Engineer: What is the target?

Analyst: A bacterial protein containing a succinylglutamate desuccinylase/aspartoacylase domain. The site spans its N-terminal segment and nearby strands, helices and loops.

Engineer: The target sequence is MTFVPVANPKAFRQRTREGERDLNRDLREKSAPVDYEDHIGNQLCSLMREHDILLDLHSFRSKGEPFIFLGPQNNDGMLEPFHHAEAEGSFAAVLGPSIVTHGWLEIYAGFLEVRARHGYPRGPVSEGRGTTEYMRAVGGFGVTVECGTHDDPKSIDIAYAAIVNALSPGYGYIACPFRHLPIKG

The starting 70-residue minibinder is MKFMLIFKDFEPFDPIAIDVEDADPDDWNEVAEEALEEIADESDNDSVKKLLELIREILRRFPDSRIIPV

Backbone model:
């Protein structure tokens, strides 16, 4: 098991979402890292390649209920090919939050269309790839739990329950010697 | 299965500061565990204390566990 208590230390010390840029954008190995997040991103990518399951715990600024981001249904498409949707969904179901959202890269594509209409550079949809999208791309699976509003102490309780539920009842996820699944089974 | 846990943009840990920049990589888990203990001891929030105790137990129970430095 690997634990990353602060994925972006520079952003954390600054009390911002970004150190120099958003770590949860265009996350991939980079042979010529330029900014802080390129260097940290390379370390995170290397770690994720050695694991099968990712739990990414997040909070958000706006008011709202806790929720889970899932990946796509099983598919052989170009945007986000994936073949572990049943295992990922079963993992998500024990984490606590009942609100589930999926299709982040499709949502990001919609965001890029809005940006283009307002005169900003559109950019490729691959810019929307973060930790869970990288994890799926390298043969694992993982979810983001949005634990609640930054200032709400209930967000801590949601994160706590998600970790306990991921480890205690799903101990078979950890005890199973599983590194990489075939992309097509 | 190998499990990975990340806190990304999770502000309820504020002011969690884990500074391992000057530590030997072999000592990172110990330095981070001591920092988490200090933060838990200084917090007035019981939920923060419980979460930090859970994190410490995870690091002890899983010998391949590691904390990523800054």
């Amino acid at each position: 098991m690997t634990f990353v208590p602060v994925a972006n230390p520079k952003a954390f010390r600054q009390r911002t979402r970004e150190g120099e840029r958003d770590l949860n954008r265009d996350l991939r190995e980079k042979s010529a890292p330029v900014d802080y997040e390129d260097h940290i991103g390379n370390q995170l990518c290397s770690l994720m390649r050695e694991h099968d399951i990712l739990l990414d715990l997040h909070s958000f600024r706006s008011k709202g209920e806790p929720f889970i981001f899932l990946g796509p249904q099983n598919n052989d498409g170009m945007l986000e090919p994936f073949h572990h949707a049943e295992a990922e969904g079963s993992f998500a179901a024990v984490l606590g939050p009942s609100i589930v959202t999926h299709g982040w890269l499709e949502i990001y594509a919609g965001f890029l269309e809005v940006r283009a209409r307002h005169g900003y550079p559109r950019g490729p949809v691959s810019e929307g790839r973060g930790t869970t999208e990288y994890m799926r791309a390298v043969g694992g699976f993982g979810v983001t739990v949005e634990c609640g509003t930054h200032d709400d102490p209930k967000s801590i309780d949601i994160a706590y329950a998600a970790i306990v539920n991921a480890l205690s009842p799903g101990y078979g996820y950890i005890a199973c010697p599983f590194r990489h699944l075939p992309i097509k089974g | 299965m190998k499990f990975m846990l990340i806190f990304k943009d999770f502000e309820p840990f504020d002011p969690i500061a884990i500074d391992v920049e000057d530590a030997d990589p072999d000592d990172w888990n110990e330095v981070a565990e001591e920092a988490l203990e200090e933060i838990a001891d200084e917090s007035d929030n019981d939920s923060v204390k419980k979460l930090l105790e859970l994190i410490r137990e995870i690091l002890r129970r899983f010998p391949d566990s590691r904390i990523i430095p800054v």

Analyst: Every structure here, and every gain, loss or tie, is computed rather than measured.

Engineer: We begin with lysine in place of the binder's Met4 and leucine in place of Ile55. The starting design has no reliable pose, so their contacts are unknown. Does the target get a stronger partner?

Analyst: No, a weaker one is predicted. There is still no dependable pose to explain why.

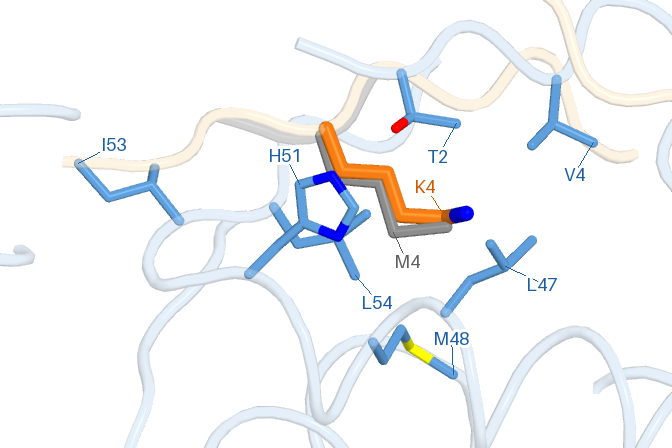
Lysine in place of Met4 near target Leu47, Met48 and Leu54, with old side chains gray, new ones orange and target residues blue. The close-ups each come from a single predicted structure, whose polar contacts are dashed; only those that persist from model to model count as bonds in the text.

Engineer: Which way does affinity shift with leucine in place of Ile6 and isoleucine in place of Leu51?

Analyst: Neither way, by prediction. Both substitutions conserve size and hydrophobicity, and the placement stays uncertain.

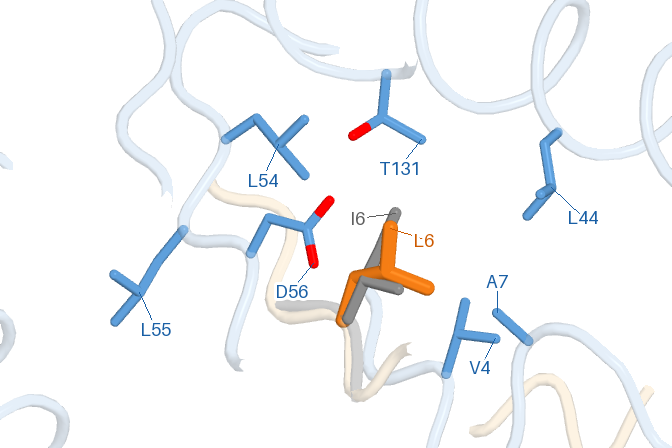
Leucine in place of Ile6, near target Val4, Ala7 and Leu54.

Engineer: Do leucine in place of Lys2, lysine in place of Leu5 and glutamine in place of Leu59 weaken binding?

Analyst: Yes, predicted binding weakens, again without a settled pose. Losing two leucines may cost hydrophobic packing.

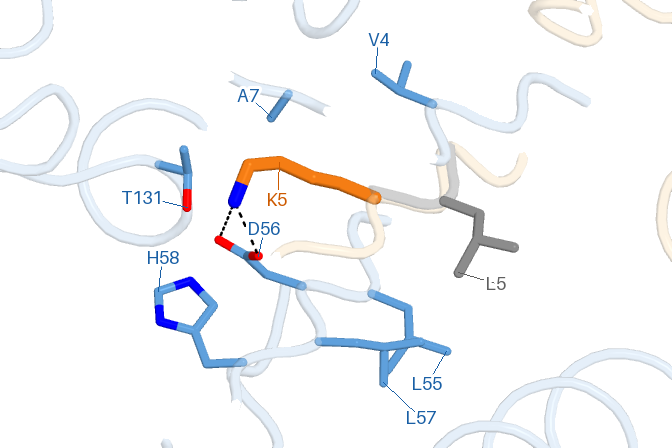
Lysine in place of Leu5, near target Leu55, Asp56 and Leu57.

Engineer: Do tyrosine in place of Lys2, methionine in place of Leu5 and histidine in place of Leu51 make a stronger partner?

Analyst: No, the model favors the starting design, and offers no trustworthy contacts to interpret.

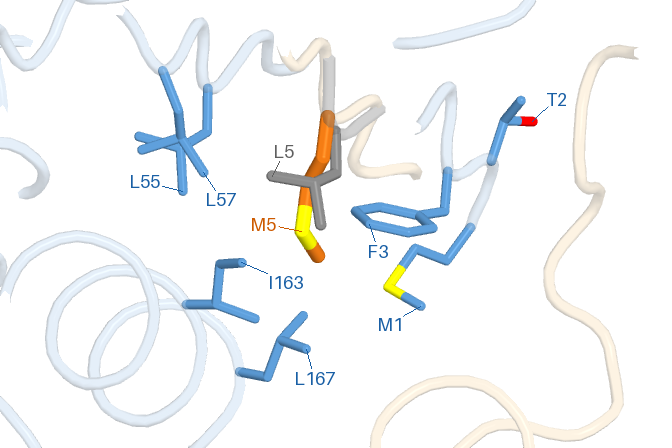
Methionine in place of Leu5, near target Phe3, Leu55 and Ile163.

Engineer: Where does affinity go with tryptophan in place of Asp14, in the first helix, and glutamate in place of Arg61, in the third?

Analyst: Sharply upward in the prediction, and this becomes the parent sequence. A defined pose appears, with Trp14 against target Val6, Pro9, Phe12 and Arg13. A broad aromatic ring plausibly suits that largely nonpolar patch better than a carboxylate. Glu61 makes no lasting target contact, but the two arrive together, so neither earns sole credit.

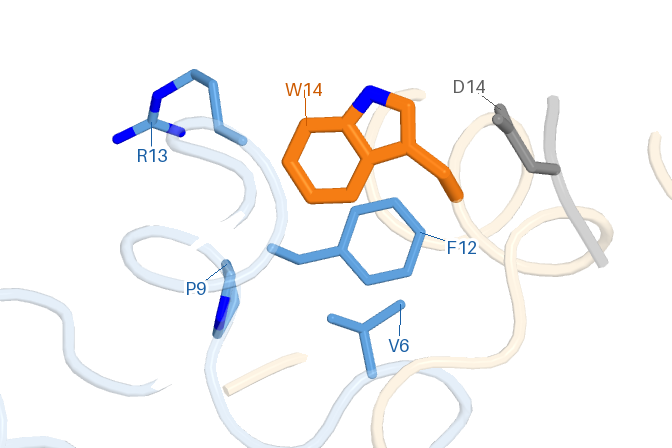
Tryptophan in place of Asp14 beside target Val6, Pro9, Phe12 and Arg13, with the old binder overlaid on the new pose.

Engineer: Binder Met4, in the first strand, rests against target Leu47, Met48, His51 and Leu54. Ser47, in the third helix, touches target Pro153 and Ile156 and hydrogen-bonds to Asp157. Is binding weaker with tryptophan in place of Met4 and threonine in place of Ser47?

Analyst: Yes, far weaker in the model, and the pose becomes unreliable. A rigid ring may not fit where flexible methionine does, though threonine's extra methyl could also interfere.

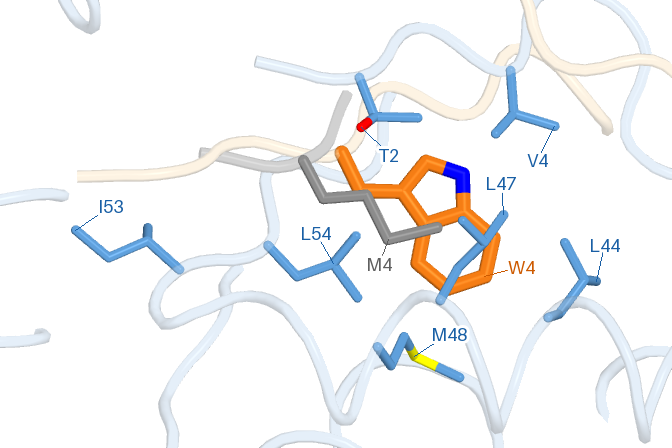
Tryptophan in place of Met4, near target Leu47, Met48 and Leu54.

Engineer: Binder Leu54 lies against target Tyr160, Ile163 and Val164, and Ile68 against Thr2 and Leu47. Do leucine in place of Ser47, asparagine in place of Leu54 and leucine in place of Ile68 strengthen binding?

Analyst: No, predicted binding is much weaker, with no clear pose. Leucine cannot supply serine's hydrogen bond, and asparagine is polar for that hydrophobic patch. Either might be responsible.

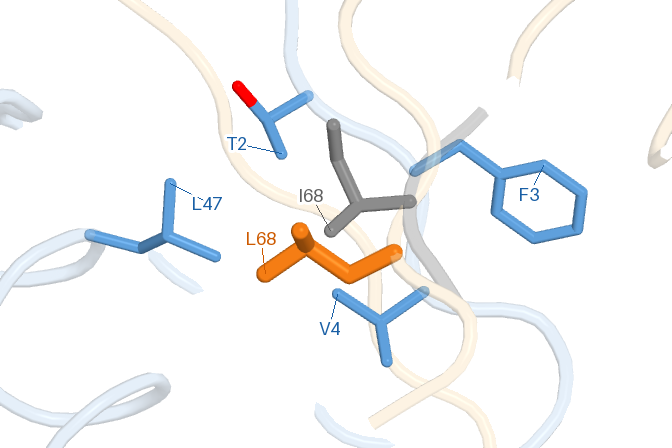
Leucine in place of Ile68, near target Thr2, Phe3 and Leu47.

Engineer: Binder Lys2 touches target His51 and pairs its backbone with Asp52 and Ile53, while Phe13 touches Pro5. How does affinity move with threonine in place of Lys2 and tryptophan in place of Phe13?

Analyst: It likely drops steeply. Both keep their contacts, and Trp13 adds a hydrogen bond to Pro5's backbone. However, binder Lys8 loses its backbone bond to target Ser59, and Phe10 leaves Leu57. The larger ring may displace this neighboring stretch.

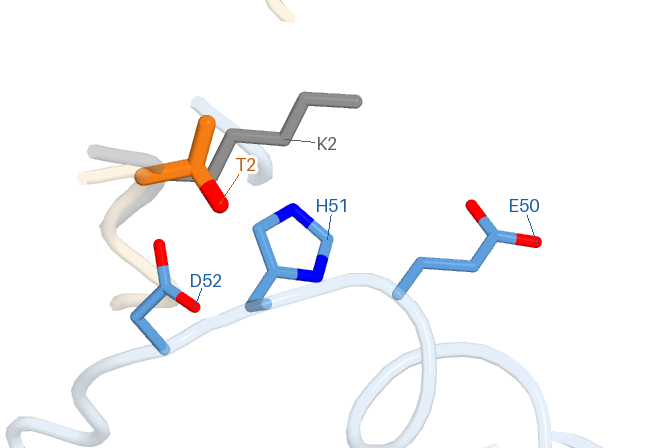
Threonine in place of Lys2, near target Glu50, His51 and Asp52.

Engineer: Binder Ala17 touches target Val6. Do arginine in place of Met4 and glycine in place of Ala17 weaken binding?

Analyst: Yes, greatly, by prediction, and the pose is no longer credible. Arginine would bring charge into methionine's mostly hydrophobic niche, while glycine may loosen the first helix.

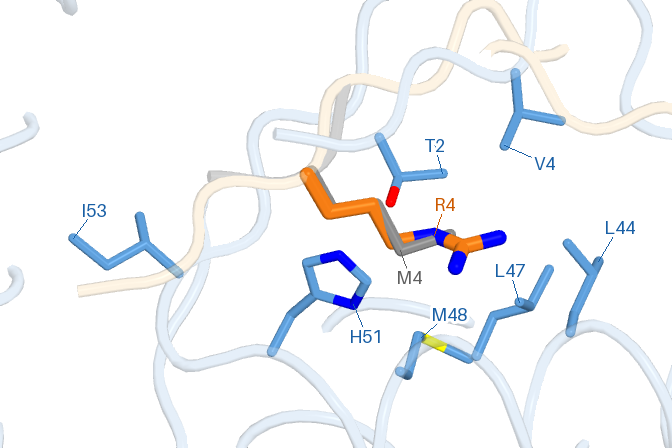
Arginine in place of Met4, near target Leu47, Met48 and His51.

Engineer: Binder Glu11 touches target Phe12 and forms a salt bridge with Arg15, and Ile58 touches Leu167. Do serine in place of Glu11 and leucine in place of Ile58 make a stronger partner?

Analyst: No, a weaker one is expected. Ser11 hydrogen-bonds to target Pro5's backbone and Leu58 also reaches Met1. The salt bridge and backbone bonds to target Ser59 disappear, perhaps outweighing those gains.

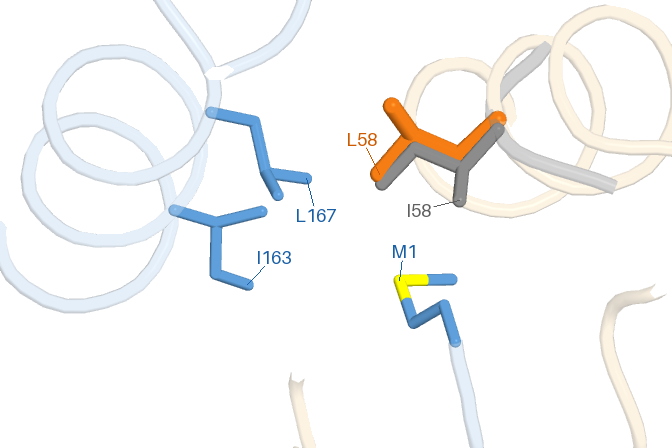
Leucine in place of Ile58, near target Met1, Ile163 and Leu167.

Engineer: Binder Phe10, in a loop, nestles among target Leu57, His58, Ser59, Cys147 and Ala159. Which way does affinity go with tyrosine in place of Phe10, valine in place of Trp14 and phenylalanine in place of Ile68?

Analyst: Far downward, the model suggests. Tyr10 only grazes target Phe12 and Val14 only grazes Ile156, although Phe68 meets Val4, Gln43, Leu44 and Leu47. The pocket may not accommodate tyrosine's hydroxyl, and valine probably cannot cover tryptophan's patch.

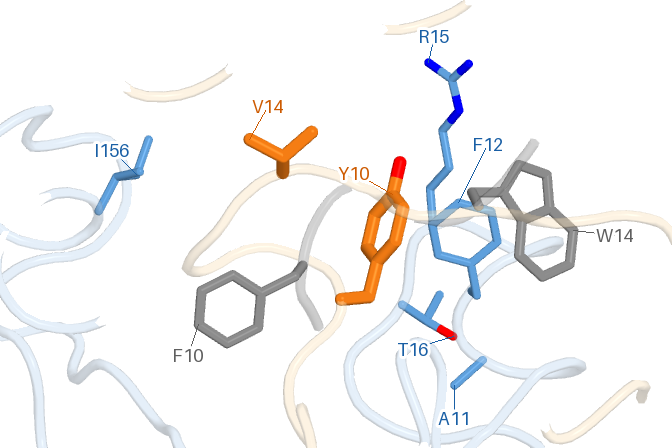
Tyrosine in place of Phe10 and valine in place of Trp14 near target Phe12, Arg15 and Ile156, with the old binder overlaid on the new pose.

Engineer: Binder Glu57 has no stable target contact. Is binding weaker with arginine in place of Lys2, arginine in place of Glu57 and valine in place of Ile68?

Analyst: It is predicted to be stronger, in fact, and this becomes the parent sequence. Arg2 keeps the backbone pairing, adding a salt bridge to target Asp52 and a hydrogen bond to Glu50's backbone. Val68 keeps isoleucine's contacts, and Arg57 has no steady ones. Arginine's forked, positive tip plausibly suits that acidic edge, though its contribution is not isolated.

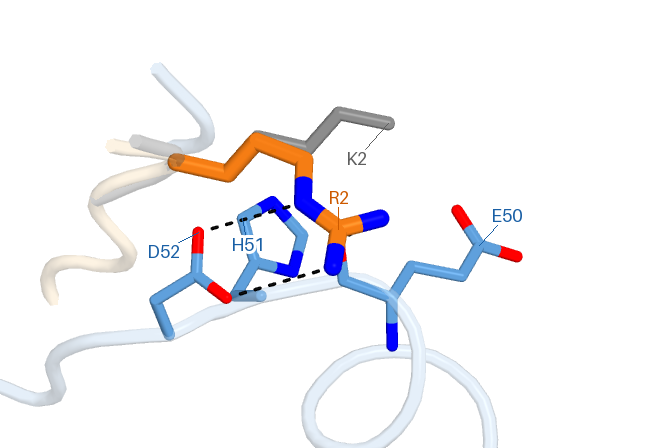
Arginine in place of Lys2, near target Glu50, His51 and Asp52.

Engineer: Binder Lys8 pairs with the backbone of target Leu57 and Ser59, near positively charged Arg17. Ile18 has no steady contact, and Val70 sits among target Val4, Ala7, Pro9, Ile40, Gln43 and Leu44. Do valine in place of Lys8, glutamate in place of Ile18 and glutamine in place of Val70 strengthen binding?

Analyst: No, computed binding weakens. Val8 removes the charge repulsion but loses the Ser59 bond, and Glu18 stays clear of the target. Gln70 hydrogen-bonds to target Gln43 and the backbone of Ala7 and Ile40, which may not repay placing an amide in mostly nonpolar surroundings.

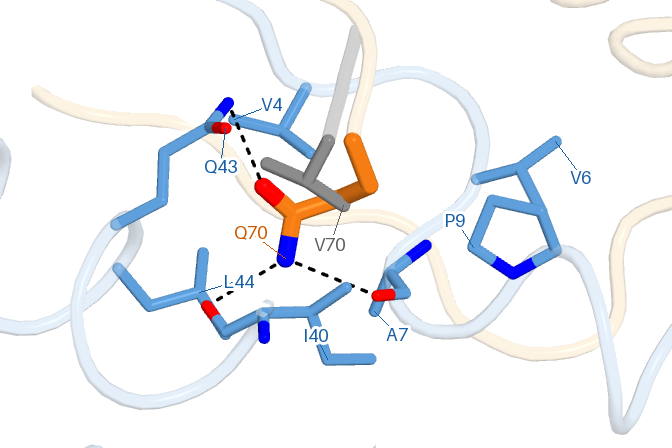
Glutamine in place of Val70, near target Ala7, Ile40 and Gln43.

Engineer: Binder Phe3 lies among target Met1, Ile53, Leu55, Phe91 and Ala166. How does affinity shift with glutamate in place of Phe3 and tyrosine in place of Phe10?

Analyst: It likely falls a long way. Glu3 takes over Arg2's backbone pairing with target Asp52 and Ile53, suggesting that the strand slips rather than bury a charge. Tyr10 again leaves the pocket, this time for target Ala11, Phe12, Arg15 and Thr16.

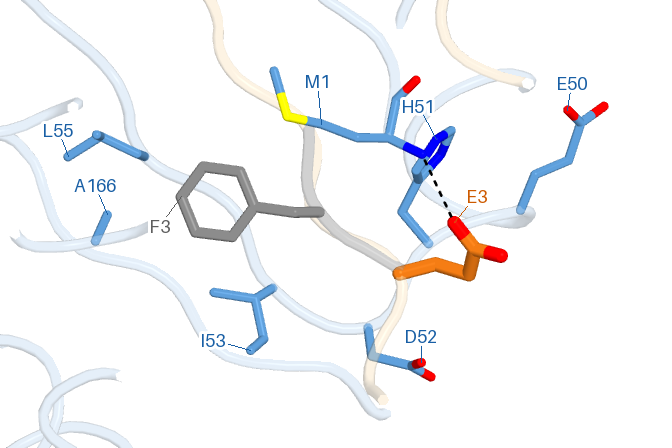
Glutamate in place of Phe3, near target His51, Asp52 and Ile53.

Engineer: Binder Leu59 touches target Phe3, and Glu61 has no steady contact. Do isoleucine in place of Leu59 and arginine in place of Glu61 weaken binding?

Analyst: Yes, substantially in the prediction. Neither new residue holds a target contact, and binder Lys8 loses its Ser59 bond. The contacts hardly explain so large a drop. Since this restores the original Arg61, Glu61 may help indirectly.

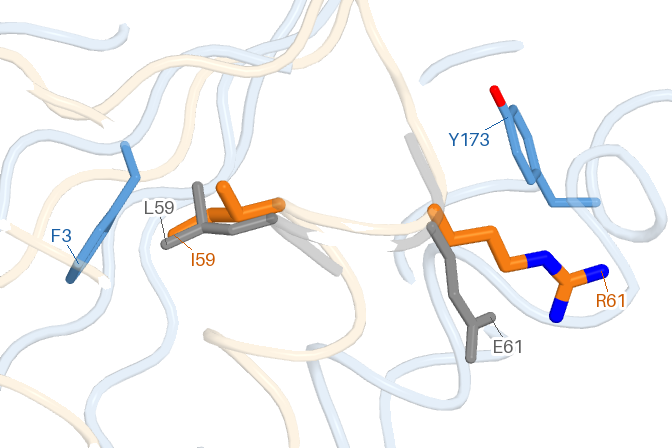
Isoleucine in place of Leu59 and arginine in place of Glu61, with target Phe3 and Tyr173.

Engineer: Binder Leu5 rests against target Phe3, Leu55, Leu57 and Ile163. Ile58 meets Phe3 and Leu167, and Ser47 still bonds to Asp157. Do isoleucine in place of Leu5, leucine in place of Ser47 and phenylalanine in place of Ile58 make a stronger partner?

Analyst: No, a far weaker one is predicted, with no reliable pose. Altered shapes may crowd this face. Every variant replacing Ser47 loses its pose, though each carries other substitutions too.

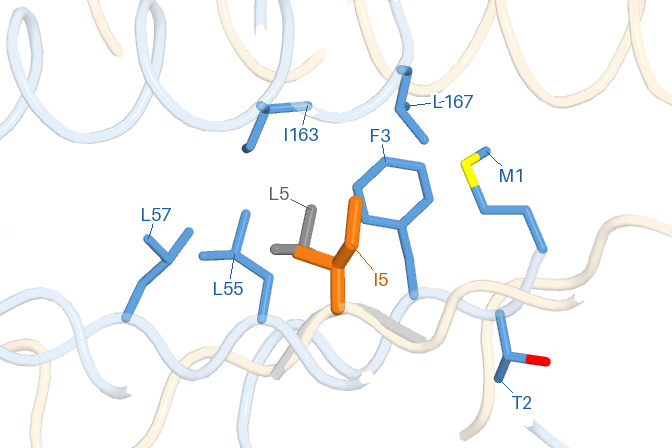
Isoleucine in place of Leu5, near target Phe3, Leu55 and Ile163.

Engineer: Which design is best overall?

Analyst: The one carrying Arg2, Trp14, Arg57, Glu61 and Val68, which has a confident modelled interface and far stronger predicted binding than the start.

Its sequence is MRFMLIFKDFEPFWPIAIDVEDADPDDWNEVAEEALEEIADESDNDSVKKLLELIRRILREFPDSRIVPV

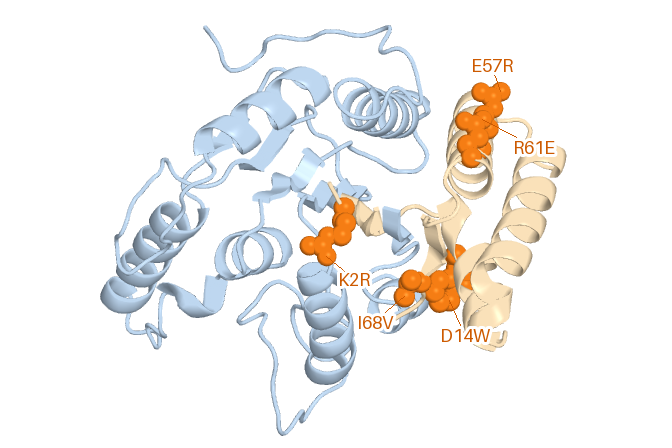
The final complex, with target pale blue, binder pale orange and side chains that differ from the start as orange spheres.

Engineer: What does this target want from a binder?

Analyst: The predictions favor a first strand that pairs with two target stretches, Thr2 to Ala7 and Asp52 to Ser59, with a second strand pairing near target Phe3. Hydrophobic side chains at binder positions 3 to 7 line this interface, and arginine at 2 meets the acidic edge. They also favor phenylalanine at 10, tryptophan at 14, a small hydrogen-bonding serine at 47, aliphatic residues at 54, 58, 59, 68 and 70, and possibly glutamate at 61.

Avoid charge at 3 or 4, extra bulk at 4, 13 or 47, tyrosine at 10, and polar residues at 54 or 70. Because the substitutions come in groups, each of these preferences remains an inference.